Substitutions in a nanobody designed against a Pseudomonadaceae response regulator

Target response regulator: MNNQLQILLVEDEPLVRELIKDVLSDLGNAVIECDRADAGLACLESNADNIALLVTDILTPGSLNGHQLALIASLRWPRLKVLITSGYADASTHQLPPNSTFIAKPWSYQQLEYAVRELMQ

Starting nanobody, numbered sequentially along the chain: EVQLLESGGGEVQPGGSLRLSCAASGFTLSDYIMSWYRQAPGKQREWVSVIISDGITAYAESVKGRFTISRDNAKNTLYLQMSSLRAEDTAVYYCAKDLGDPGEFSWYWGQGTLVTVKP

Predicted structure:
């Protein structure tokens, strides 16, 4: 494919990260994986022009969590699409960043696939 | 009643410095995400800087290294320290408070303070 879109995936749980990566890869996207939001932000700072979508959980470990990453990214890179995947209770107690989309865990393959396709086109 | 009162704007030469203040009332500033935006004549309002409730800060690329957002929780006041000012920094600067509602993220705006950078 001549125009492969890159997706930044931030997820600290290895099994969940692999599941999301598999869905994103099956859709034909190159996936950059990070297990914490600090690394995700650094990746965006150096590579945002090539990244079409940020997929992140709200609660991730570190000095920067996934909610803070999603907020900062939506402000700094307003054309970047943001998909937040989190437990429903966590989403109901956090403000979603501007222009972000939310999908509740547990999600099915089809739910995640649909959300990604809608955000990407 | 929530109020945001910006001050500290004025005319300054290129390379100069200004400190903007945003006095907050009706809420505890440190409980909310606080931001600075600016709007140059004839342009859309653009984000400048944010400080998150736990103190993490971020900046638009055009101001990074020149502007510093901070807050004084005892005075319930947000600041924007601006240095190395350029002509393109001329704008009305707005203090913004997040509305605090789960789900949708939106801003409550102050009235603005004008910054003019002129030779």
């Amino acid at each position: 494919m001549n125009n492969q879109l890159q997706i930044l995936l931030v997820e600290d749980e290895p099994l969940v990260r692999e599941l999301i990566k598999d869905v994103l890869s099956d859709l034909g996207n190159a996936v950059i994986e990070c297990d914490r939001a600090d690394a995700g932000l650094a990746c965006l700072e150096s590579n945002a022009d090539n990244i079409a979508l940020l997929v992140t959980d709200i609660l991730t470990p570190g000095s920067l969590n996934g909610h803070q990453l999603a907020l900062i990214a939506s402000l700094r890179w307003p054309r970047l699409k943001v998909l937040i995947t989190s437990g429903y209770a966590d989403a109901s107690t956090h403000q979603l960043p501007p222009n972000s989309t939310f999908i509740a865990k547990p999600w099915s393959y089809q739910q995640l696939e649909y959300a990604v396709r809608e955000l990407m086109q | 009643e929530v109020q945001l009162l910006e001050s500290g704007g004025g005319e300054v030469q290129p390379g100069g410095s200004l400190r903007l203040s945003c006095a907050a009332s009706g809420f505890t500033l440190s409980d909310y995400i606080m931001s600075w935006y600016r709007q140059a004549p004839g342009k859309q309002r653009e984000w400048v800087s944010v400080i998150i409730s736990d103190g993490i800060t971020a900046y638009a690329e055009s101001v990074k290294g020149r502007f510093t957002i901070s807050r004084d929780n005892a005075k319930n006041t947000l600041y924007l320290q601006m240095s190395s000012l350029r002509a393109e920094d001329t704008a009305v600067y707005y203090c913004a408070k997040d509305l605090g509602d789960p789900g949708e993220f939106s801003w409550y705006w102050g009235q603005g303070t004008l910054v003019t950078v002129k030779p």

All structures and binding outcomes here are computed predictions rather than measurements.

1. Problem: D54Y with I56L: keep or toss, binding-wise? Solution: Toss; predicted binding worsens. In the binder's CDR2, Asp54 hydrogen-bonds to target Gln68 and Ile56 rests against target Leu64. Replacing the small carboxylate with a bulky ring may cost that bond, but the design cannot be placed reliably on the target. The starting sequence remains the template, the best design so far, on which substitutions are made.

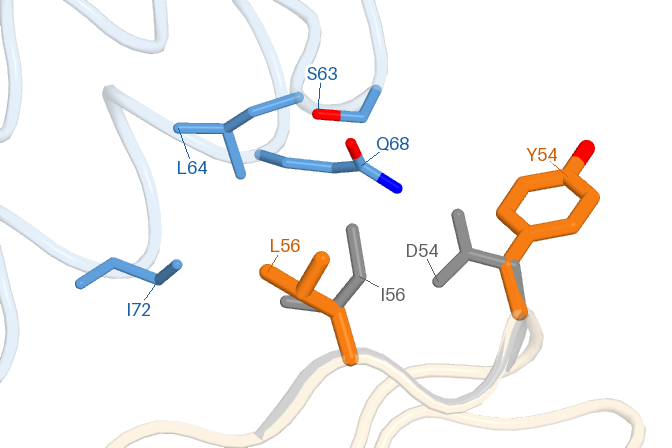
D54Y and I56L overlaid on the template's pose near target Leu64 and Gln68, with old side chains gray, new ones orange and target residues blue. These views use one predicted model apiece and draw its polar contacts as dashes; the text counts only contacts that most of the models share.

2. Problem: Suppose I33N, D98K and G100K are introduced. What happens to binding? Solution: It is predicted to decrease, so the template stays. Binder Ile33 lies against target Leu71, while binder Asp98 hydrogen-bonds to target Gln95, which binder Gly100 only grazes. The new contacts are uncertain. A polar asparagine may be a poor partner for leucine, and the lysines could also disturb CDR3.

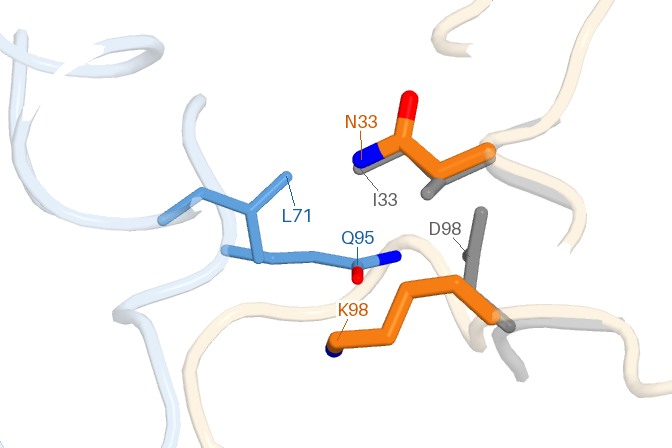
I33N and D98K overlaid on the template's pose, beside target Leu71 and Gln95.

3. Problem: What is the verdict on I56T, D98N, L99K and G103R? Solution: Unfavourable, with weaker predicted binding, and none is retained. Threonine offers target Leu64 less nonpolar surface than binder Ile56 does. Binder Leu99 and Gly103, which skim the target loop around Gln95, both become positively charged, while the acid at 98 turns neutral. With no dependable pose, these effects cannot be separated.

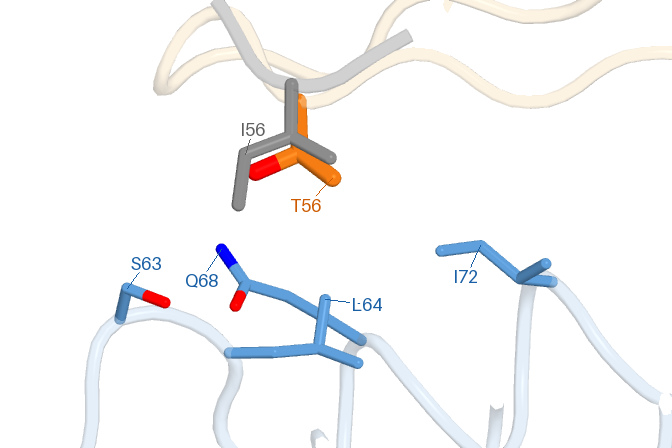
I56T with target Ser63, Leu64, Gln68 and Ile72.

4. Problem: Would I52P, G100H and D101L help or hurt the interaction? Solution: They are predicted to hurt, and the template stands. Binder Ile52 sits against Gln68, Leu71 and Ile72 on a target helix, whereas binder Gly100 and Asp101 hardly reach target Gln95. Proline might shrink the helix contact and distort the CDR2 backbone, although the modelled complex is too uncertain to show this.

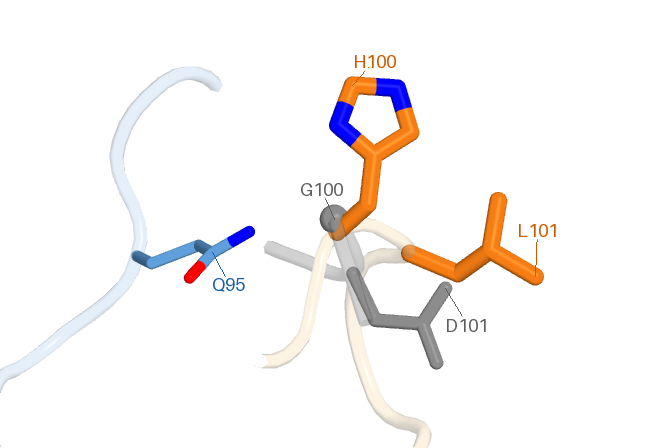
G100H and D101L overlaid on the template's pose, near target Gln95.

5. Problem: Do D98N and E104S render the binder less effective? Solution: No, it is predicted to bind more effectively, and this design becomes the template. Binder Asn98 preserves the hydrogen bond to target Gln95, and Ser104, like the glutamate it replaces, only brushes the target loop. Binder Phe105 loses its packing against target Gln95. The contacts do not explain the gain, though shedding negative charge may make CDR3 easier to bury.

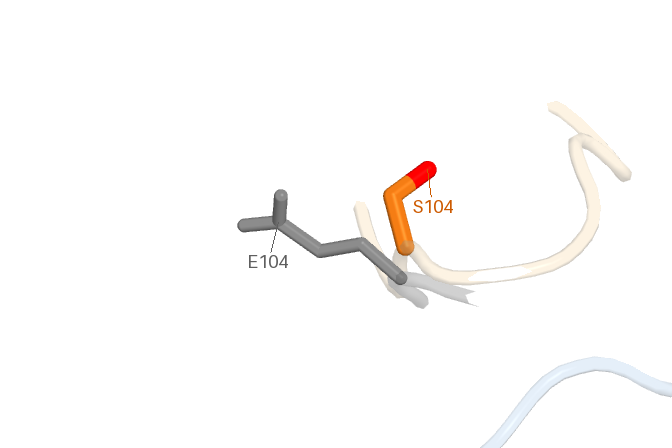
E104S, with no target residue close enough to be drawn.

6. Problem: V50F with Y59I: keep or toss? Solution: Toss; predicted binding is far worse. In the template, binder Val50 meets target Leu75, and binder Tyr59 makes a backbone hydrogen bond to target Arg76. No reliable pose emerges afterwards. A backbone bond need not depend on the side chain, so crowding by the larger ring at 50 is plausible, but either substitution could be responsible.

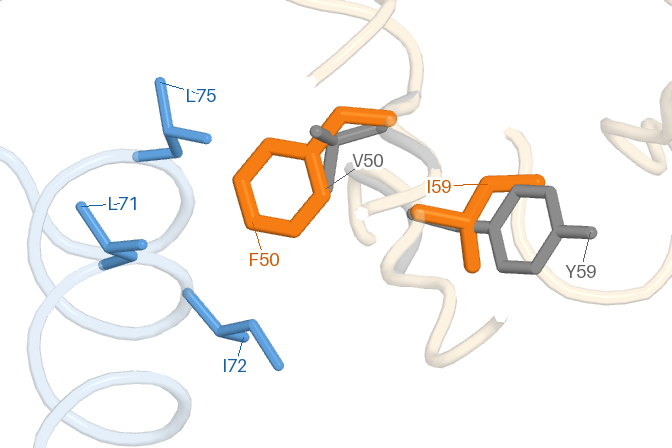
V50F and Y59I overlaid on the template's pose, with target Leu71, Ile72 and Leu75.

7. Problem: What happens to binding if N98L and G100Q are introduced? Solution: Computed binding decreases, and both are dropped. Binder Asn98 hydrogen-bonds to target Gln95, with binder Gly100 just within reach, but neither replacement holds a steady contact. Leucine is close to asparagine in size yet lacks its amide, so the missing hydrogen bond is a likely contributor.

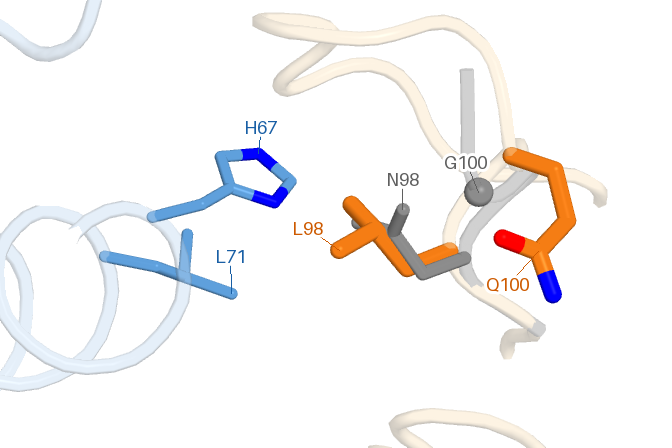
N98L and G100Q near target His67 and Leu71, with the template overlaid on the new pose.

8. Problem: What is the verdict on I56F, D101G and F105G? Solution: Favourable: predicted binding improves, making this the template. Where binder Ile56 meets only target Leu64, the phenylalanine spans Leu64, Gln68, Leu71 and Ile72. Binder Gly101 has no steady contact, and Gly105 gives up the old ring's packing against target Leu71 and Pro98. The pose shifts: binder Ile33 gains packing and a backbone hydrogen bond with target Gln95, binder Val50 reaches target Leu71, and binder Ile52 leaves target Ile72. Binder Lys64 also moves away from the similarly charged target Arg76. Broader coverage of the helix may outweigh the losses, but the credit belongs to the whole set.

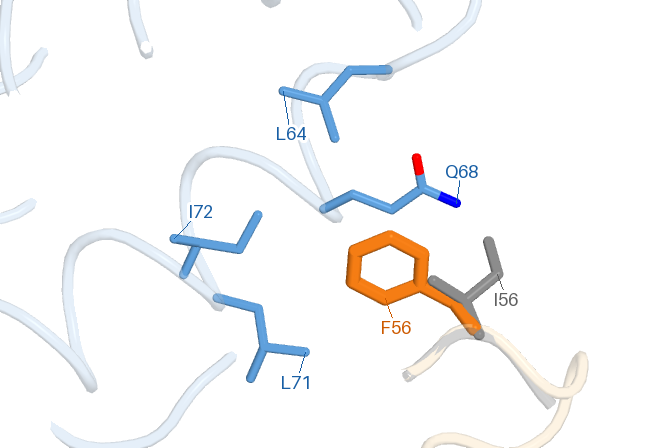
I56F with target Leu64, Gln68, Leu71 and Ile72, the template overlaid on the new pose.

9. Problem: Would I33Y and W107E help or hurt? Solution: Hurt, according to the prediction, so the template is unchanged. Binder Tyr33 keeps the isoleucine's partners, adds packing against target His67, Leu96 and Pro97, and hydrogen-bonds to His67 and the Gln95 backbone. However, binder Trp107 covers target Leu75 and Pro98, and glutamate there holds on to nothing. Losing that nonpolar cover may outweigh the added contacts, though the effect of tyrosine alone is unknown.

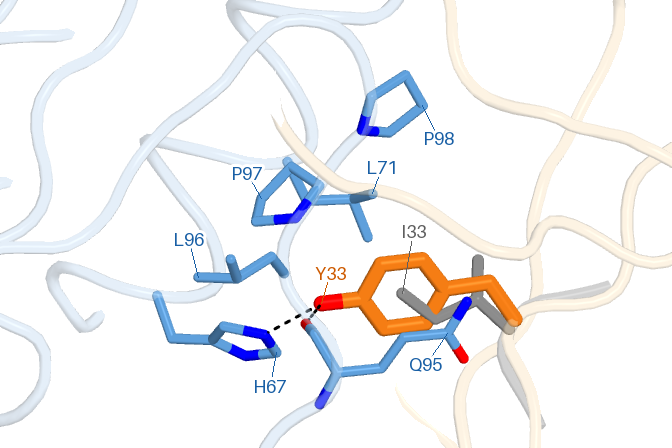
I33Y with target His67, Leu71 and Gln95 through Pro98.

10. Problem: Do F56Y and W107Y render the binder less effective? Solution: Yes, far less effective in the prediction, and neither is kept. Binder Phe56 lies across target Leu64 and the adjoining helix, and binder Trp107 against target Leu75 and Pro98. Both positions stay aromatic, yet no convincing pose results. A hydroxyl may be costly to bury at 56, or the smaller ring at 107 may cover too little.

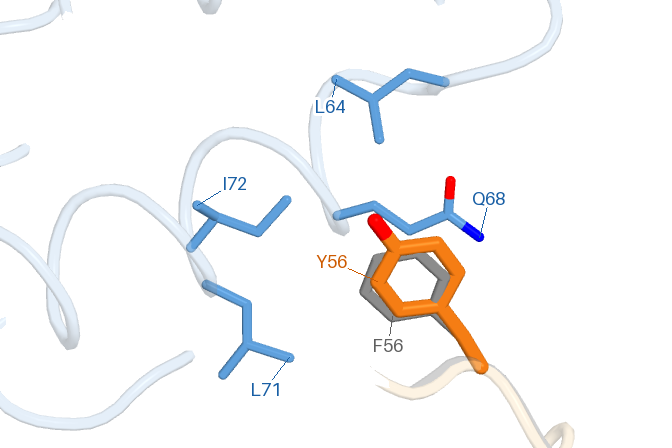
F56Y overlaid on the template's pose, with target Leu64, Gln68, Leu71 and Ile72.

11. Problem: V50Y, F56I, N98V and P102F: keep or toss? Solution: Toss; modelled binding worsens greatly. Each alters a binder residue in contact: Val50 with target Leu71 and Leu75, Phe56 with target Leu64 and the helix, Asn98 with target Gln95, and Pro102 with target Leu96. The new arrangement is unresolved. As in design 6, a ring at 50 accompanies a large loss, which suggests limited room without proving it.

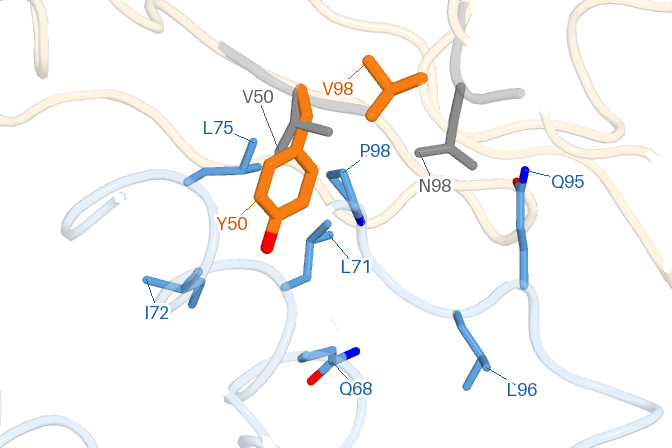
V50Y and N98V overlaid on the template's pose, near target Leu71, Leu75 and Gln95.

12. Problem: Suppose L29V, I52T, S53G and T57I go in together. What happens to binding? Solution: It is predicted to increase, and this design takes over as the template. Binder positions 29, 53 and 57 have no steady contact before or after, and Thr52 only grazes target Leu71. Elsewhere, binder Asp31 gains a backbone hydrogen bond to target Gln95, while binder Phe56 slips off target Leu71. The benefit may be indirect, through the way CDR1 and CDR2 settle.

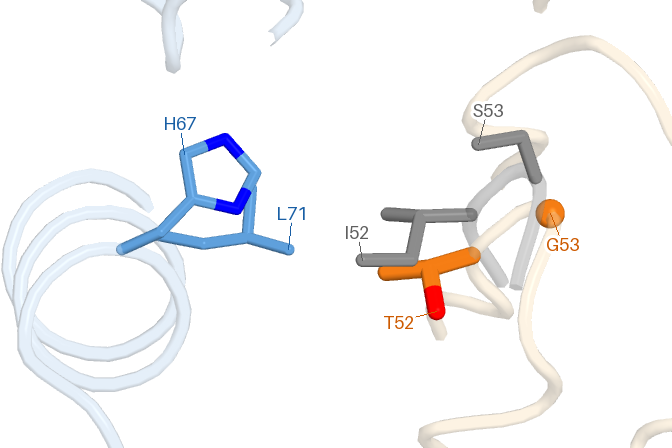
I52T and S53G with target His67 and Leu71.

13. Problem: What is the verdict on Y32A, N98R, G101Q and G103P? Solution: Unfavourable, with weaker computed binding; the template stays. Binder Tyr32 and Asn98 both lean on target Gln95, and their replacements give up that packing. Binder Arg98 retains a hydrogen bond to the target backbone at Leu96, adds one at Pro97 and rests against Pro98. Binder positions 101 and 103 make little or no contact either way. Looser packing around target Gln95, or a CDR3 stiffened by losing glycines, could explain the decline.

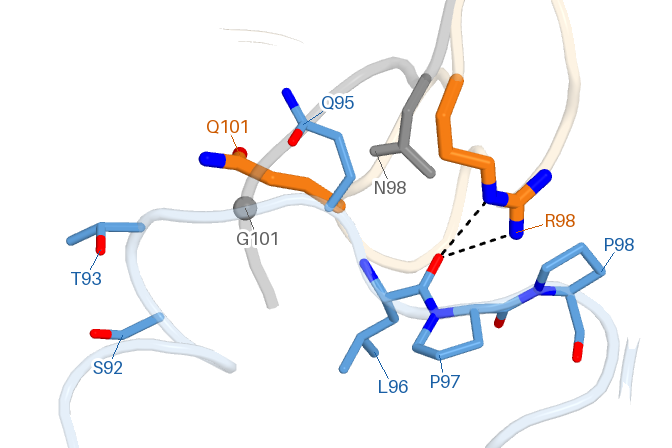
N98R and G101Q with target Thr93 and Gln95 through Pro98.

14. Problem: Would T52V, S104E and G105F help or hurt the interaction? Solution: They are expected to hurt badly, and are discarded. Binder Val52 remains marginal, and Glu104 has no steady partner. Binder Gly105 skims target Leu96 through Asn99, whereas phenylalanine presses against Pro98. Meanwhile binder Ile33 loses target Leu71, and binder Asn98 loses its packing on target Gln95 and its bond to the Leu96 backbone. The ring, accommodated in the starting pose, may now wedge these neighbours away.

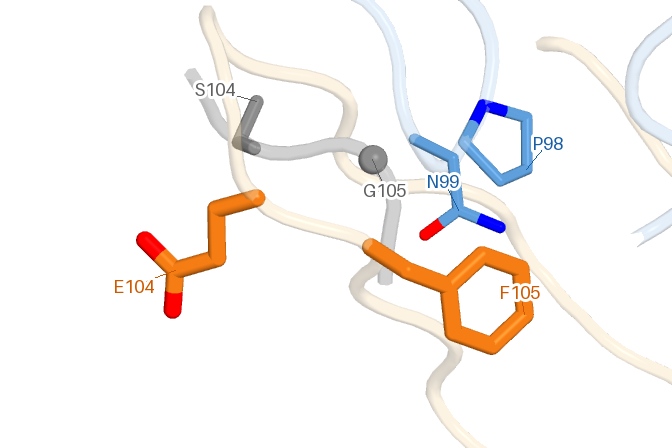
G105F and S104E near target Pro98 and Asn99, with the template overlaid on the new pose.

15. Problem: Do Y32A, I33V, F56Y and P102G make the binder less effective? Solution: Yes, predicted binding is much weaker, so the template holds. The first two trim binder side chains that lie against target Gln95 and, for Ile33, target Leu71. Binder position 56 again gains a hydroxyl beside target Leu64 and Ile72, while the replaced binder Pro102 is only peripheral. Lacking a trustworthy pose, the loss cannot be traced to one substitution.

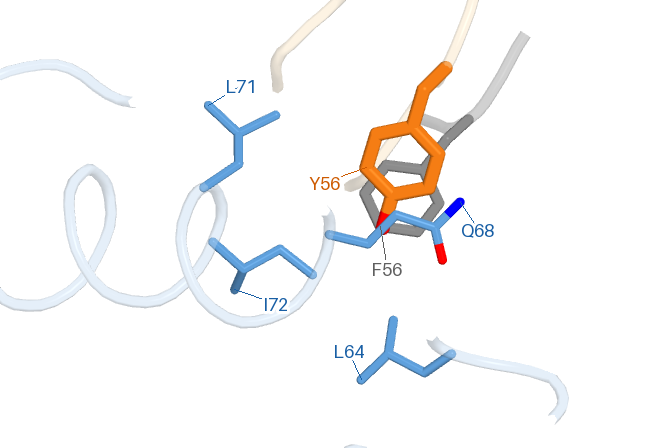
F56Y with target Leu64, Gln68, Leu71 and Ile72.

16. Problem: I33V with F56A: keep or toss? Solution: Toss; predicted binding falls sharply. Binder Ile33 bridges target Leu71 and Gln95, and binder Phe56 covers target Leu64, Gln68 and Ile72. Both replacements are nonpolar but smaller, and the design finds no well-defined position. This suggests that side-chain volume matters at one or both sites.

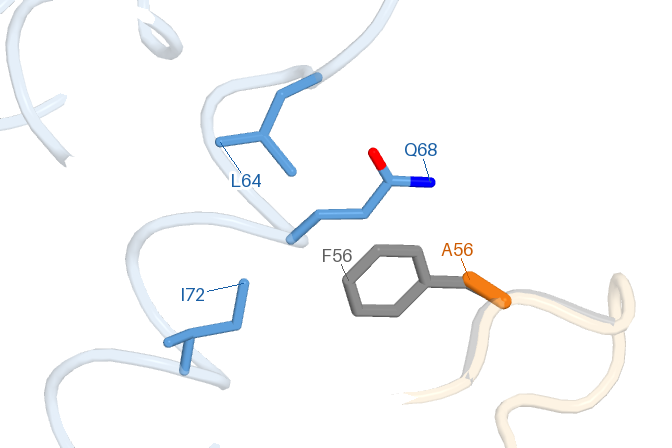
F56A overlaid on the template's pose, with target Leu64, Gln68 and Ile72.

17. Problem: What happens to binding with I33S and G105F? Solution: It is predicted to decrease steeply, and neither is carried forward. Serine removes the nonpolar bulk that binder Ile33 sets against target Leu71, and phenylalanine replaces binder Gly105 alongside target Leu96 through Asn99. Their contacts cannot be assigned, but lost packing and crowding of the loop are both plausible.

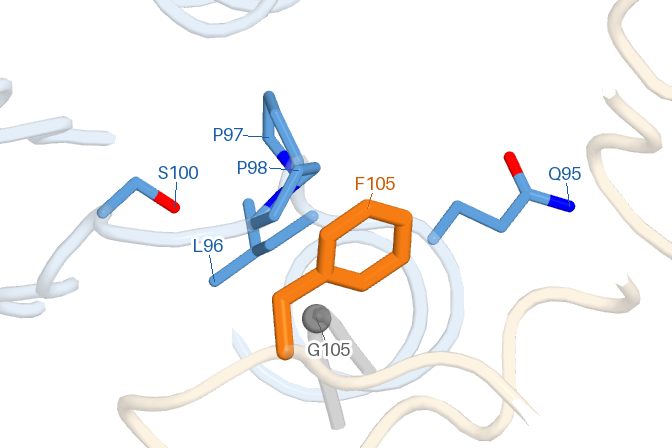
G105F with target Gln95 through Pro98 and Ser100.

The best overall is design 12, which carries L29V, I52T, S53G, I56F, T57I, D98N, D101G, E104S and F105G. It is predicted to bind far better than the starting nanobody, with moderate confidence in the modelled interface.

Final sequence: EVQLLESGGGEVQPGGSLRLSCAASGFTVSDYIMSWYRQAPGKQREWVSVITGDGFIAYAESVKGRFTISRDNAKNTLYLQMSSLRAEDTAVYYCAKNLGGPGSGSWYWGQGTLVTVKP

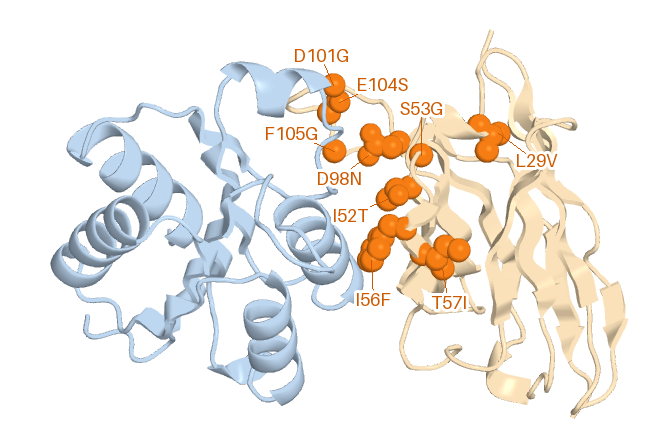
The whole final complex, with the target pale blue, the binder pale orange and side chains that differ from the start as orange spheres.

The predictions favour a binder that covers the nonpolar face of the target helix and hydrogen-bonds to the target loop around Gln95. On the helix side, they favour phenylalanine at binder position 56 over target Leu64, Gln68 and Ile72, a compact valine at 50 against target Leu71 and Leu75, and the framework's Trp47 against target Leu75 and Arg76. Binder Ile33 links helix and loop through target Leu71 and Gln95.

On the loop side, binder Asp31 and Ile33 make backbone hydrogen bonds to target Gln95, with binder Tyr32 packed alongside. A neutral amide at binder position 98 bonds to the backbone of target Leu96, and binder Trp107 covers target Pro98. In this pose, glycine appears to suit binder position 105.

Since substitutions always come in groups, the warnings are inferences. The predictions argue against shrinking binder Tyr32 or Ile33, putting a ring at 50, shrinking Phe56 or giving it a hydroxyl, making 98 aliphatic or positively charged, restoring bulk at 105, and replacing Trp107. Added contacts at one position are no assurance of better predicted binding when established ones are lost elsewhere.